Variants of a minibinder against ribosome-binding factor A

The starting design is a 66-residue minibinder whose two helices, joined by a loop, lie against helices and strands of ribosome-binding factor A from Clostridium botulinum.

Target: MAKYRAGRINEEVKKEVSNIIHNDIKDPRLSAMVSVTDVNVTKDLKYAKVYVSIFGNEKAKEESLEALKSSVGFIRKEVGRRVKLRNTPEVIIEVDNSIERGMHIDELLHSIKENESNDN

Starting design: SRAMRIRDAMREASDLIAKAERDRDYTVRMFRQFGGSEGNVQIIRGAIEAALAQGNALLAELKRMQ

Here is the predicted structure of the unmutated complex.
Amino acid sequence: MAKYRAGRINEEVKKEVSNIIHNDIKDPRLSAMVSVTDVNVTKDLKYAKVYVSIFGNEKAKEESLEALKSSVGFIRKEVGRRVKLRNTPEVIIEVDNSIERGMHIDELLHSIKENESNDN
Amino acid sequence: SRAMRIRDAMREASDLIAKAERDRDYTVRMFRQFGGSEGNVQIIRGAIEAALAQGNALLAELKRMQ
């Protein structure tokens, strides 16, 4: 029996949401492979932010994200059945921002190199 | 300053690399645990390994600029 603790709730919801996405969503637009990289459940249990990485071509990524966002009600219902919480949080799908962070670092690198050329 | 910008970029790159390593390990484990095909596991691993290679290349270039 699990007691409420922020980290344990996050990990338990992450495990179950990963399973639901991998096995239980039947929307044909969900054509790309999806990894749940993090889950953050708010302390008041109102929201579960589910961060996803989507692997596929750009069309498959876009369609898969739409399928996930359309499925948040189903995901919430299944989380409520599988995870024993005082309240079942609303599910919010967020795209993992690692690509954007990598692009930002690459831009900084190029900016530094351009300034070196211009200064000299 | 240039030195501060390089240090901040290196820290961000290192954080992204560490995150990608954790995500790779977790994703591979979960896909296998949930009965995912080995073909799909290798596709996901390959995509994350490519991202790791790019991150490490950025970090190496930043180190040369210090």
């Amino acid at each position: 029996m699990a007691k409420y603790r922020a980290g344990r709730i996050n990990e338990e919801v992450k495990k179950e949401v990963s399973n639901i996405i991998h096995n239980d969503i039947k929307d044909p637009r969900l054509s790309a492979m999806v990894s749940v990289t993090d889950v953050n459940v708010t302390k008041d249990l109102k929201y579960a932010k589910v961060y996803v990485s989507i692997f596929g071509n750009e069309k498959a990524k876009e369609e898969s994200l739409e399928a996930l966002k359309s499925s948040v009600g189903f995901i919430r219902k299944e989380v409520g059945r599988r995870v024993k919480l005082r309240n079942t949080p609303e599910v919010i799908i967020e795209v993992d921002n690692s690509i954007e962070r990598g692009m930002h670092i690459d831009e900084l690198l190029h900016s530094i190199k351009e300034n070196e050329s211009n200064d000299n | 300053s240039r030195a501060m910008r390089i240090r901040d970029a290196m820290r961000e790159a290192s954080d992204l690399i560490a995150k990608a390593e954790r995500d790779r390990d977790y994703t591979v484990r979960m896909f296998r645990q949930f009965g995912g095909s080995e073909g799909n596991v290798q596709i996901i691993r390959g995509a994350i390994e490519a991202a790791l290679a790019q991150g490490n290349a950025l970090l190496a270039e930043l180190k040369r600029m210090q």

The binder's ends meet the target helix bearing Ile105, Leu109 and Ile112, while its middle covers target Met33 and Phe55 and reaches His22. All structures and outcomes here come from computation rather than experiment. Each round makes swaps in the parent sequence, the best binder so far.

Round 1. Q: Binder Gly55, in the second helix, has no consistent target contact. Does G55T raise, lower or preserve predicted binding?
A: It raises it greatly, and the swap is kept. Thr55 finds no consistent partner either, although binder Arg2, Ala9 and Ala13 gain contacts. Replacing a flexible glycine may steady the helix.

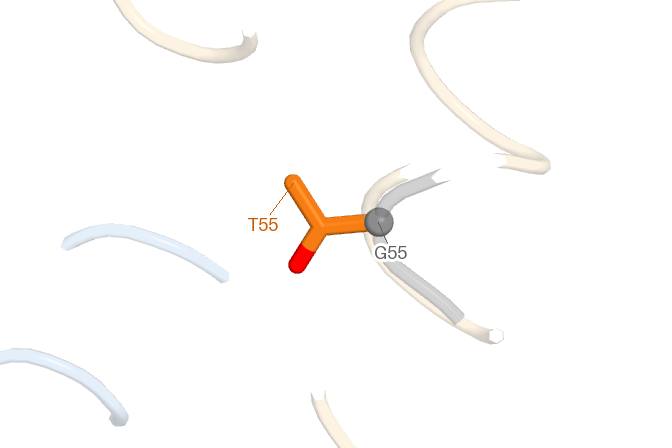
G55T, with the old residue gray and the new orange; target residues, otherwise blue, are too distant to appear. Each close-up shows one of several predicted models, with close polar atoms joined by dashes; the text counts only contacts that most of the models share.

Round 2. Q: In the binder's first helix, Glu12 touches target Ile105, and Leu16 meets target Ser98 and Arg101. Which way does E12Y/L16E shift affinity?
A: Sharply downward, by prediction. No reliable bound arrangement emerges, so contacts cannot explain the loss. Placing a charge where leucine packed may be costly, but neither swap is tested alone.

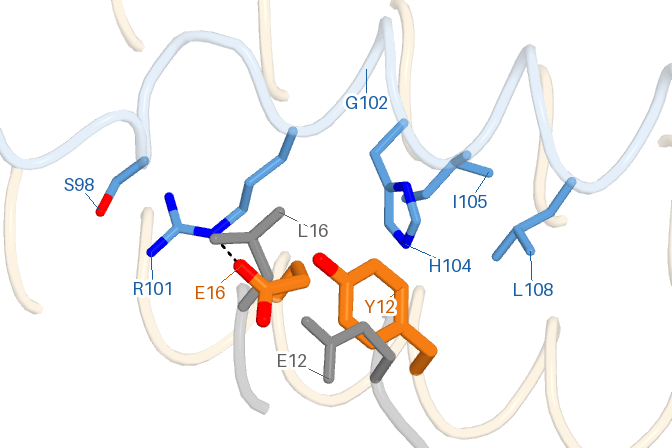
E12Y/L16E near target Ser98, Arg101, Ile105 and Leu108.

Round 3. Q: Does E12D, shortening the binder glutamate beside target Ile105, reduce the hold?
A: Yes, the predicted hold is reduced. Asp12 still touches Ile105, but binder Ala9 and Ala13 lose target Leu108 and Ile105. The charge is unchanged, so aspartate's shorter reach or poorer fit in helices may be responsible.

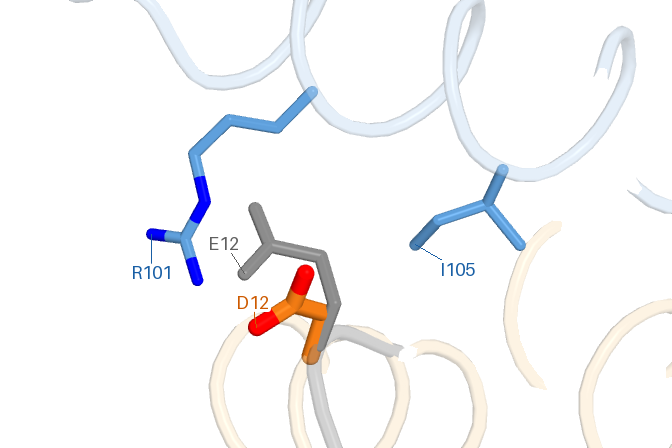
E12D beside target Arg101 and Ile105.

Round 4. Q: Binder Leu58 rests against target Ile105 and Asp106. Does L58T raise, lower or preserve binding?
A: It raises predicted binding and joins the parent sequence. Thr58 meets target Ile105 and Leu109, while binder Ile48 and Ala51 reach target Ile99. A smaller side chain may let the second helix settle closer.

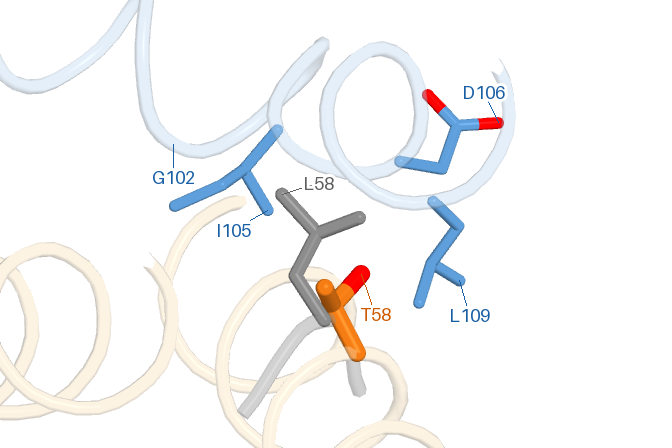
L58T among target Ile105, Asp106 and Leu109.

Round 5. Q: Binder Arg5 touches target Ile112 and Asn115 and forms a salt bridge with Asp119. Binder Ile44 covers target Met33 and Phe55, while Thr55 now touches target Ile105 and hydrogen-bonds to the Gly102 backbone. Where does R5V/I44L/T55F move affinity?
A: Downward; modelled affinity drops. Val5 meets target Leu108, Leu44 keeps both partners, and the new phenylalanine rests on Gly102. Losing the salt bridge and backbone bond may outweigh the new contacts.

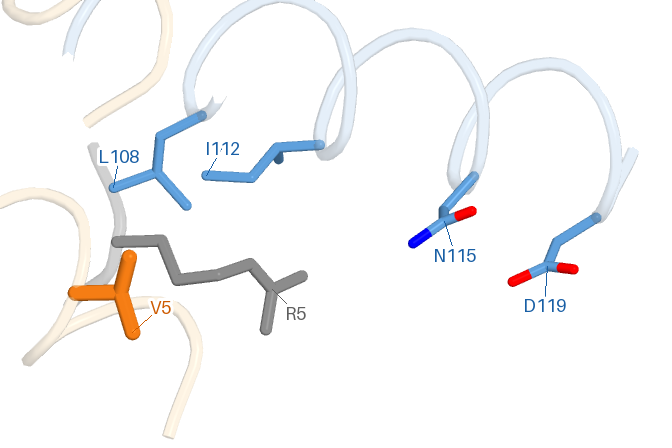
R5V with target Leu108, Ile112, Asn115 and Asp119.

Round 6. Q: Does I44A, trimming the binder side chain over target Met33 and Phe55, loosen the hold?
A: No, the predicted hold is about the same, and the parent sequence stays. Ala44 retains only Phe55, suggesting that this position's contact with Met33 is dispensable.

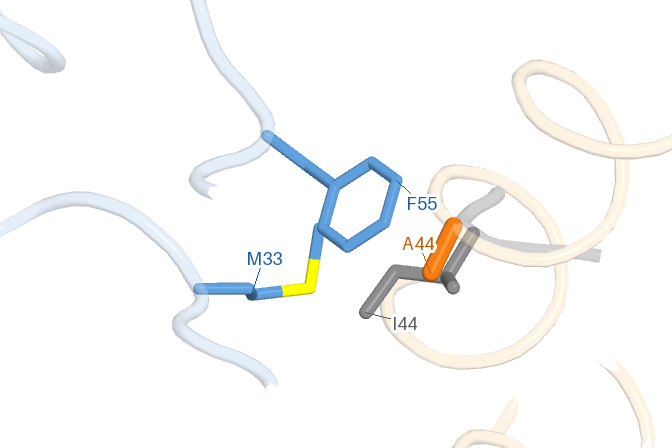
I44A beside target Met33 and Phe55.

Round 7. Q: Binder Leu16 lies against target Ser98 and Arg101. Does L16W raise, lower or preserve binding?
A: It lowers predicted binding greatly. Trp16 adds target Gly102 and Ile105 and bonds to the Ser98 backbone, but binder Glu12 loses its salt bridge to Arg101, and Ile48 leaves target Ile99. The bulky ring may gain its contacts by displacing others.

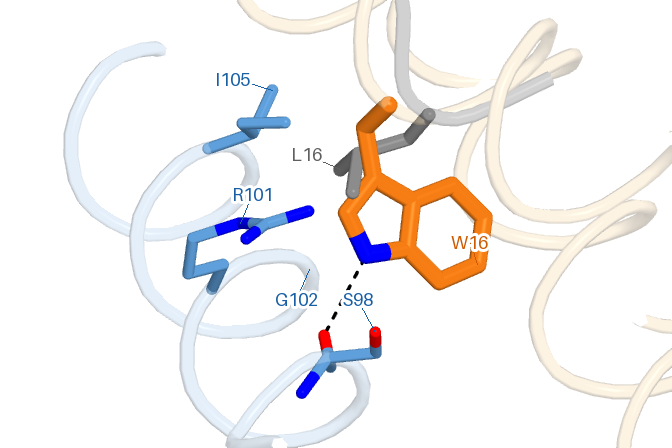
L16W with target Ser98, Arg101, Gly102 and Ile105.

Round 8. Q: Gly36 in the binder's loop grazes target His22, and Ile44 covers target Met33 and Phe55. Which way does G36Y/I44A shift affinity?
A: Upward, by prediction, and both swaps carry forward. Tyr36 lies against His22 and Met33, while Ala44 keeps Phe55. Since I44A alone changes little, the gain probably comes from giving the loop a side chain that covers this patch.

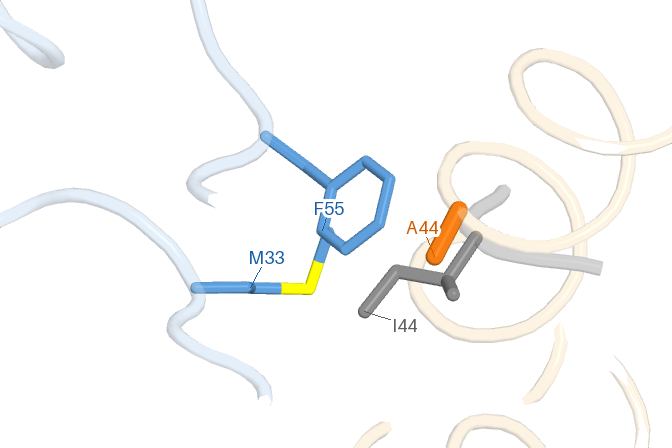
The I44A swap with target Met33 and Phe55.

Round 9. Q: Binder Phe34 touches target Ser18, Asn19 and His22, and its backbone hydrogen-bonds to His22. Does F34H reduce the hold?
A: No, the computed hold hardly changes, and Phe34 stays. His34 trades packing against Asn19 for a hydrogen bond and retains the rest, so this polar patch seems to accept either ring.

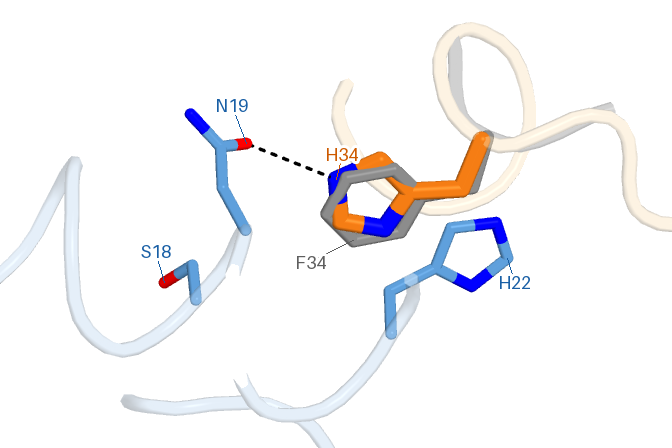
F34H beside target Ser18, Asn19 and His22.

Round 10. Q: Binder Lys19 makes a salt bridge with target Asp96 and a hydrogen bond with Ser98. Does K19N raise, lower or preserve binding?
A: It lowers predicted binding. Asn19 loses both links and only brushes target Arg101. Lysine's length and positive charge probably matter for engaging the aspartate.

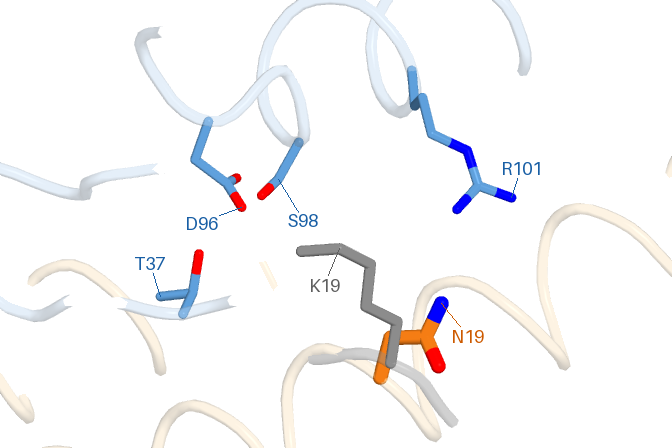
K19N with target Asp96, Ser98 and Arg101.

Round 11. Q: Binder Ala44 touches target Phe55. In which direction does A44G move affinity?
A: Neither; predicted affinity is about level, and Ala44 stays. Gly44 only skims target Met33 and Phe55, again suggesting that this side chain contributes little.

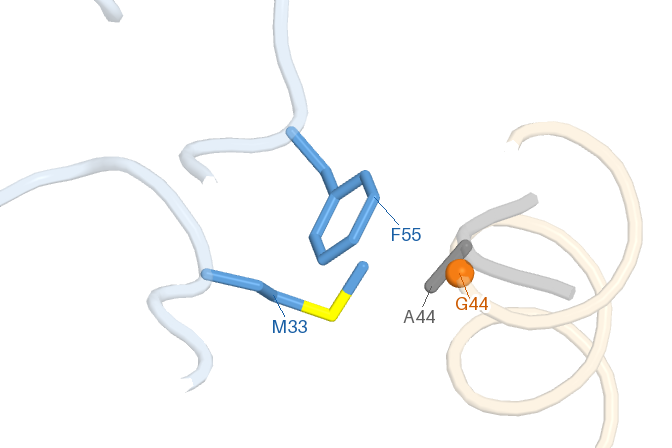
A44G near target Met33 and Phe55.

Round 12. Q: Binder Thr58, Leu62 and Met65 all touch target Leu109. Thr58 also hydrogen-bonds to target Asp106, and Met65 meets target Ile112 and Lys113. Does T58R/L62F/M65A weaken the hold?
A: Yes, the modelled hold weakens. Arg58 rests on Asp106 and Phe62 keeps Leu109, but Ala65 scarcely reaches Lys113, and binder Glu61 loses its salt bridge there. The helix end probably sits less snugly, though no single swap can be blamed.

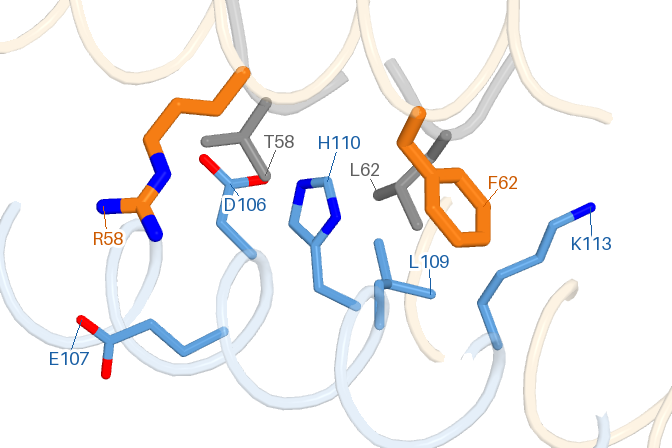
T58R/L62F near target Asp106, Leu109 and Lys113, with the old binder overlaid on the new pose.

Round 13. Q: Binder Met30 lightly contacts target Ser18 and Asn19. Does M30F raise, lower or preserve binding?
A: It lowers predicted binding. Phe30 settles against Ser18 while binder Phe34 loses that contact, so the two rings may compete for space.

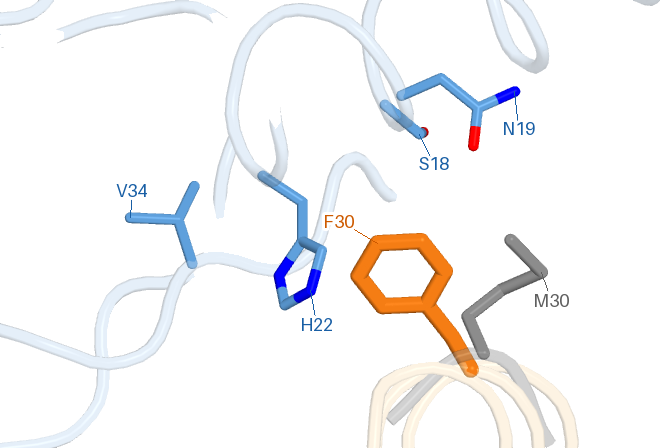
M30F with target Ser18, Asn19, His22 and Val34.

Round 14. Q: Binder Ala44 sits against target Phe55. Which way does A44Y shift affinity?
A: Downward; computed affinity falls steeply. Tyr44 makes only glancing contact, binder Thr27 and Ala47 lose Phe55, and Ile43 loses target Met33. The large ring probably wedges this patch apart.

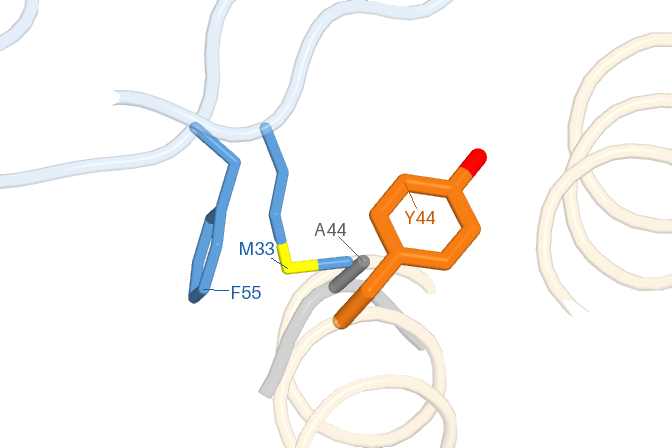
A44Y beside target Met33 and Phe55.

Round 15. Q: Binder Glu12 touches target Ile105, binder Ala20 has no regular partner, and Tyr36 covers target His22 and Met33. Does E12Q/A20L/Y36L reduce the hold?
A: No, the predicted hold becomes firmer, and all three swaps are kept. Gln12 grazes target Leu108, Leu20 reaches target Ser98 and Ile99, and Leu36 retains Met33. Binder Ala51 also meets Ile99. Added nonpolar packing there is a plausible cause, though no swap is isolated.

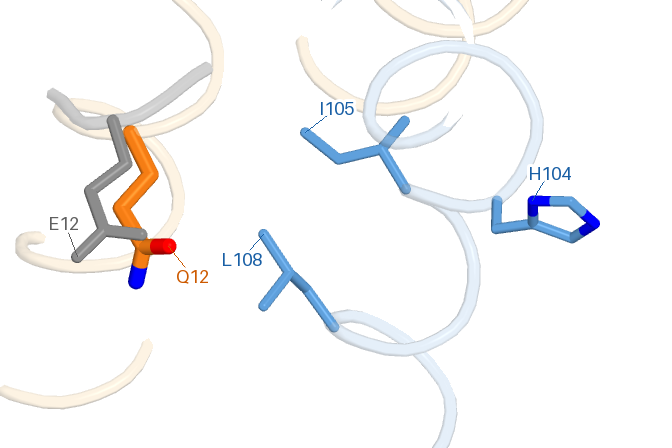
E12Q near target His104, Ile105 and Leu108.

Round 16. Q: Binder Lys19 links to target Asp96 and Ser98, Tyr26 touches target Lys14 and bonds to Ser18, and Ala44 meets target Phe55. Does K19N/Y26Q/A44M raise, lower or preserve binding?
A: It lowers predicted binding greatly. Asn19 loses both links, Gln26 hydrogen-bonds to Lys14, and Met44 touches target Met33 and Phe55. K19N probably contributes, as in round 10, and losing the tyrosine ring or enlarging position 44 may add to the cost.

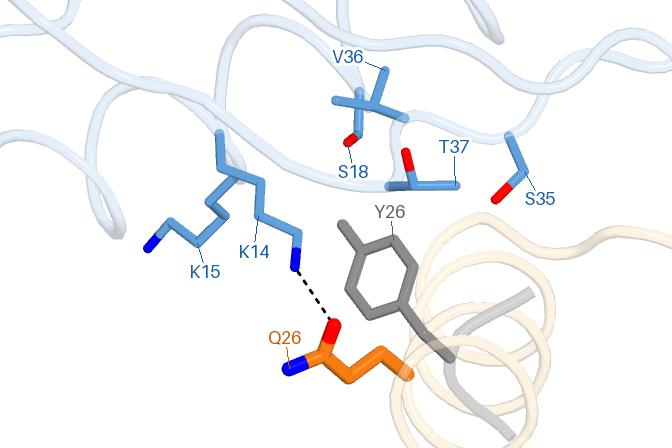
Y26Q among target Lys14, Ser18 and Ser35.

Round 17. Q: Binder Phe34 contacts target Ser18, Asn19 and His22, while Thr58 touches target Ile105 and Leu109. Where does F34N/T58V move affinity?
A: In neither direction; predicted affinity is much the same, and the parent sequence stays. Asn34 keeps only packing against His22, while Val58, similar in shape to threonine, adds target Asp106. Both swaps may be tolerated, or their effects may cancel.

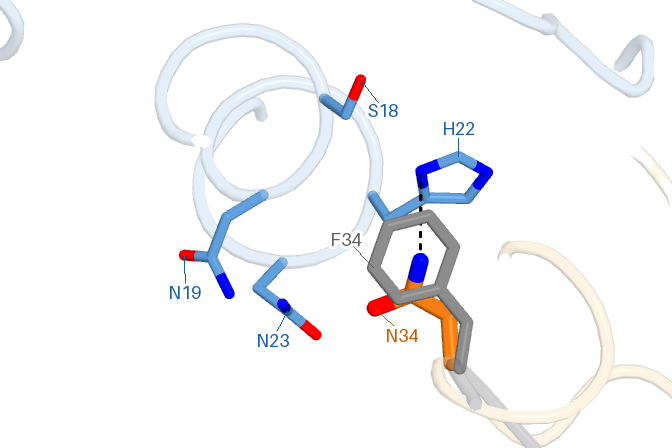
F34N with target Ser18, Asn19, His22 and Asn23.

The best design overall comes from round 15. It carries E12Q/A20L/G36L/I44A/G55T/L58T and is predicted to bind far better than the start, with a confidently modelled interface.

Final design: SRAMRIRDAMRQASDLIAKLERDRDYTVRMFRQFGLSEGNVQIARGAIEAALAQTNATLAELKRMQ

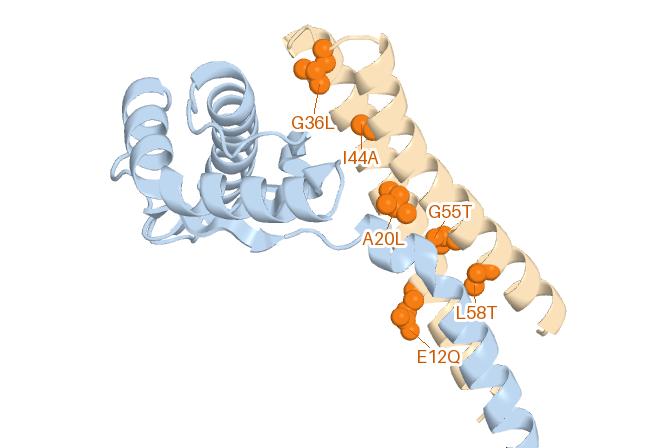
The final complex, with the target pale blue, the binder pale orange and side chains that differ from the start as orange spheres.

Along the target helix from Ser98 to Asp119, the predictions favor moderately sized binder side chains: leucine over tryptophan at 16, threonine over glycine at 55, and threonine, or possibly valine, over leucine at 58. They also favor binder Lys19 opposite target Asp96. Binder Arg5 by target Asp119, Leu20 by target Ile99, Tyr26 by target Lys14 and Met65 by target Ile112 look useful, though only combined swaps support them.

Around target Met33 and Phe55, where binder Thr27, Phe31, Ile43, Ala47 and Ile48 pack, the predictions favor tyrosine or leucine at loop position 36. Position 44 accepts glycine, alanine or isoleucine, and 34 accepts phenylalanine or histidine. The predictions argue against aspartate at 12, asparagine at 19 and large rings at 16, 30 or 44, where added bulk appears to cost contacts elsewhere.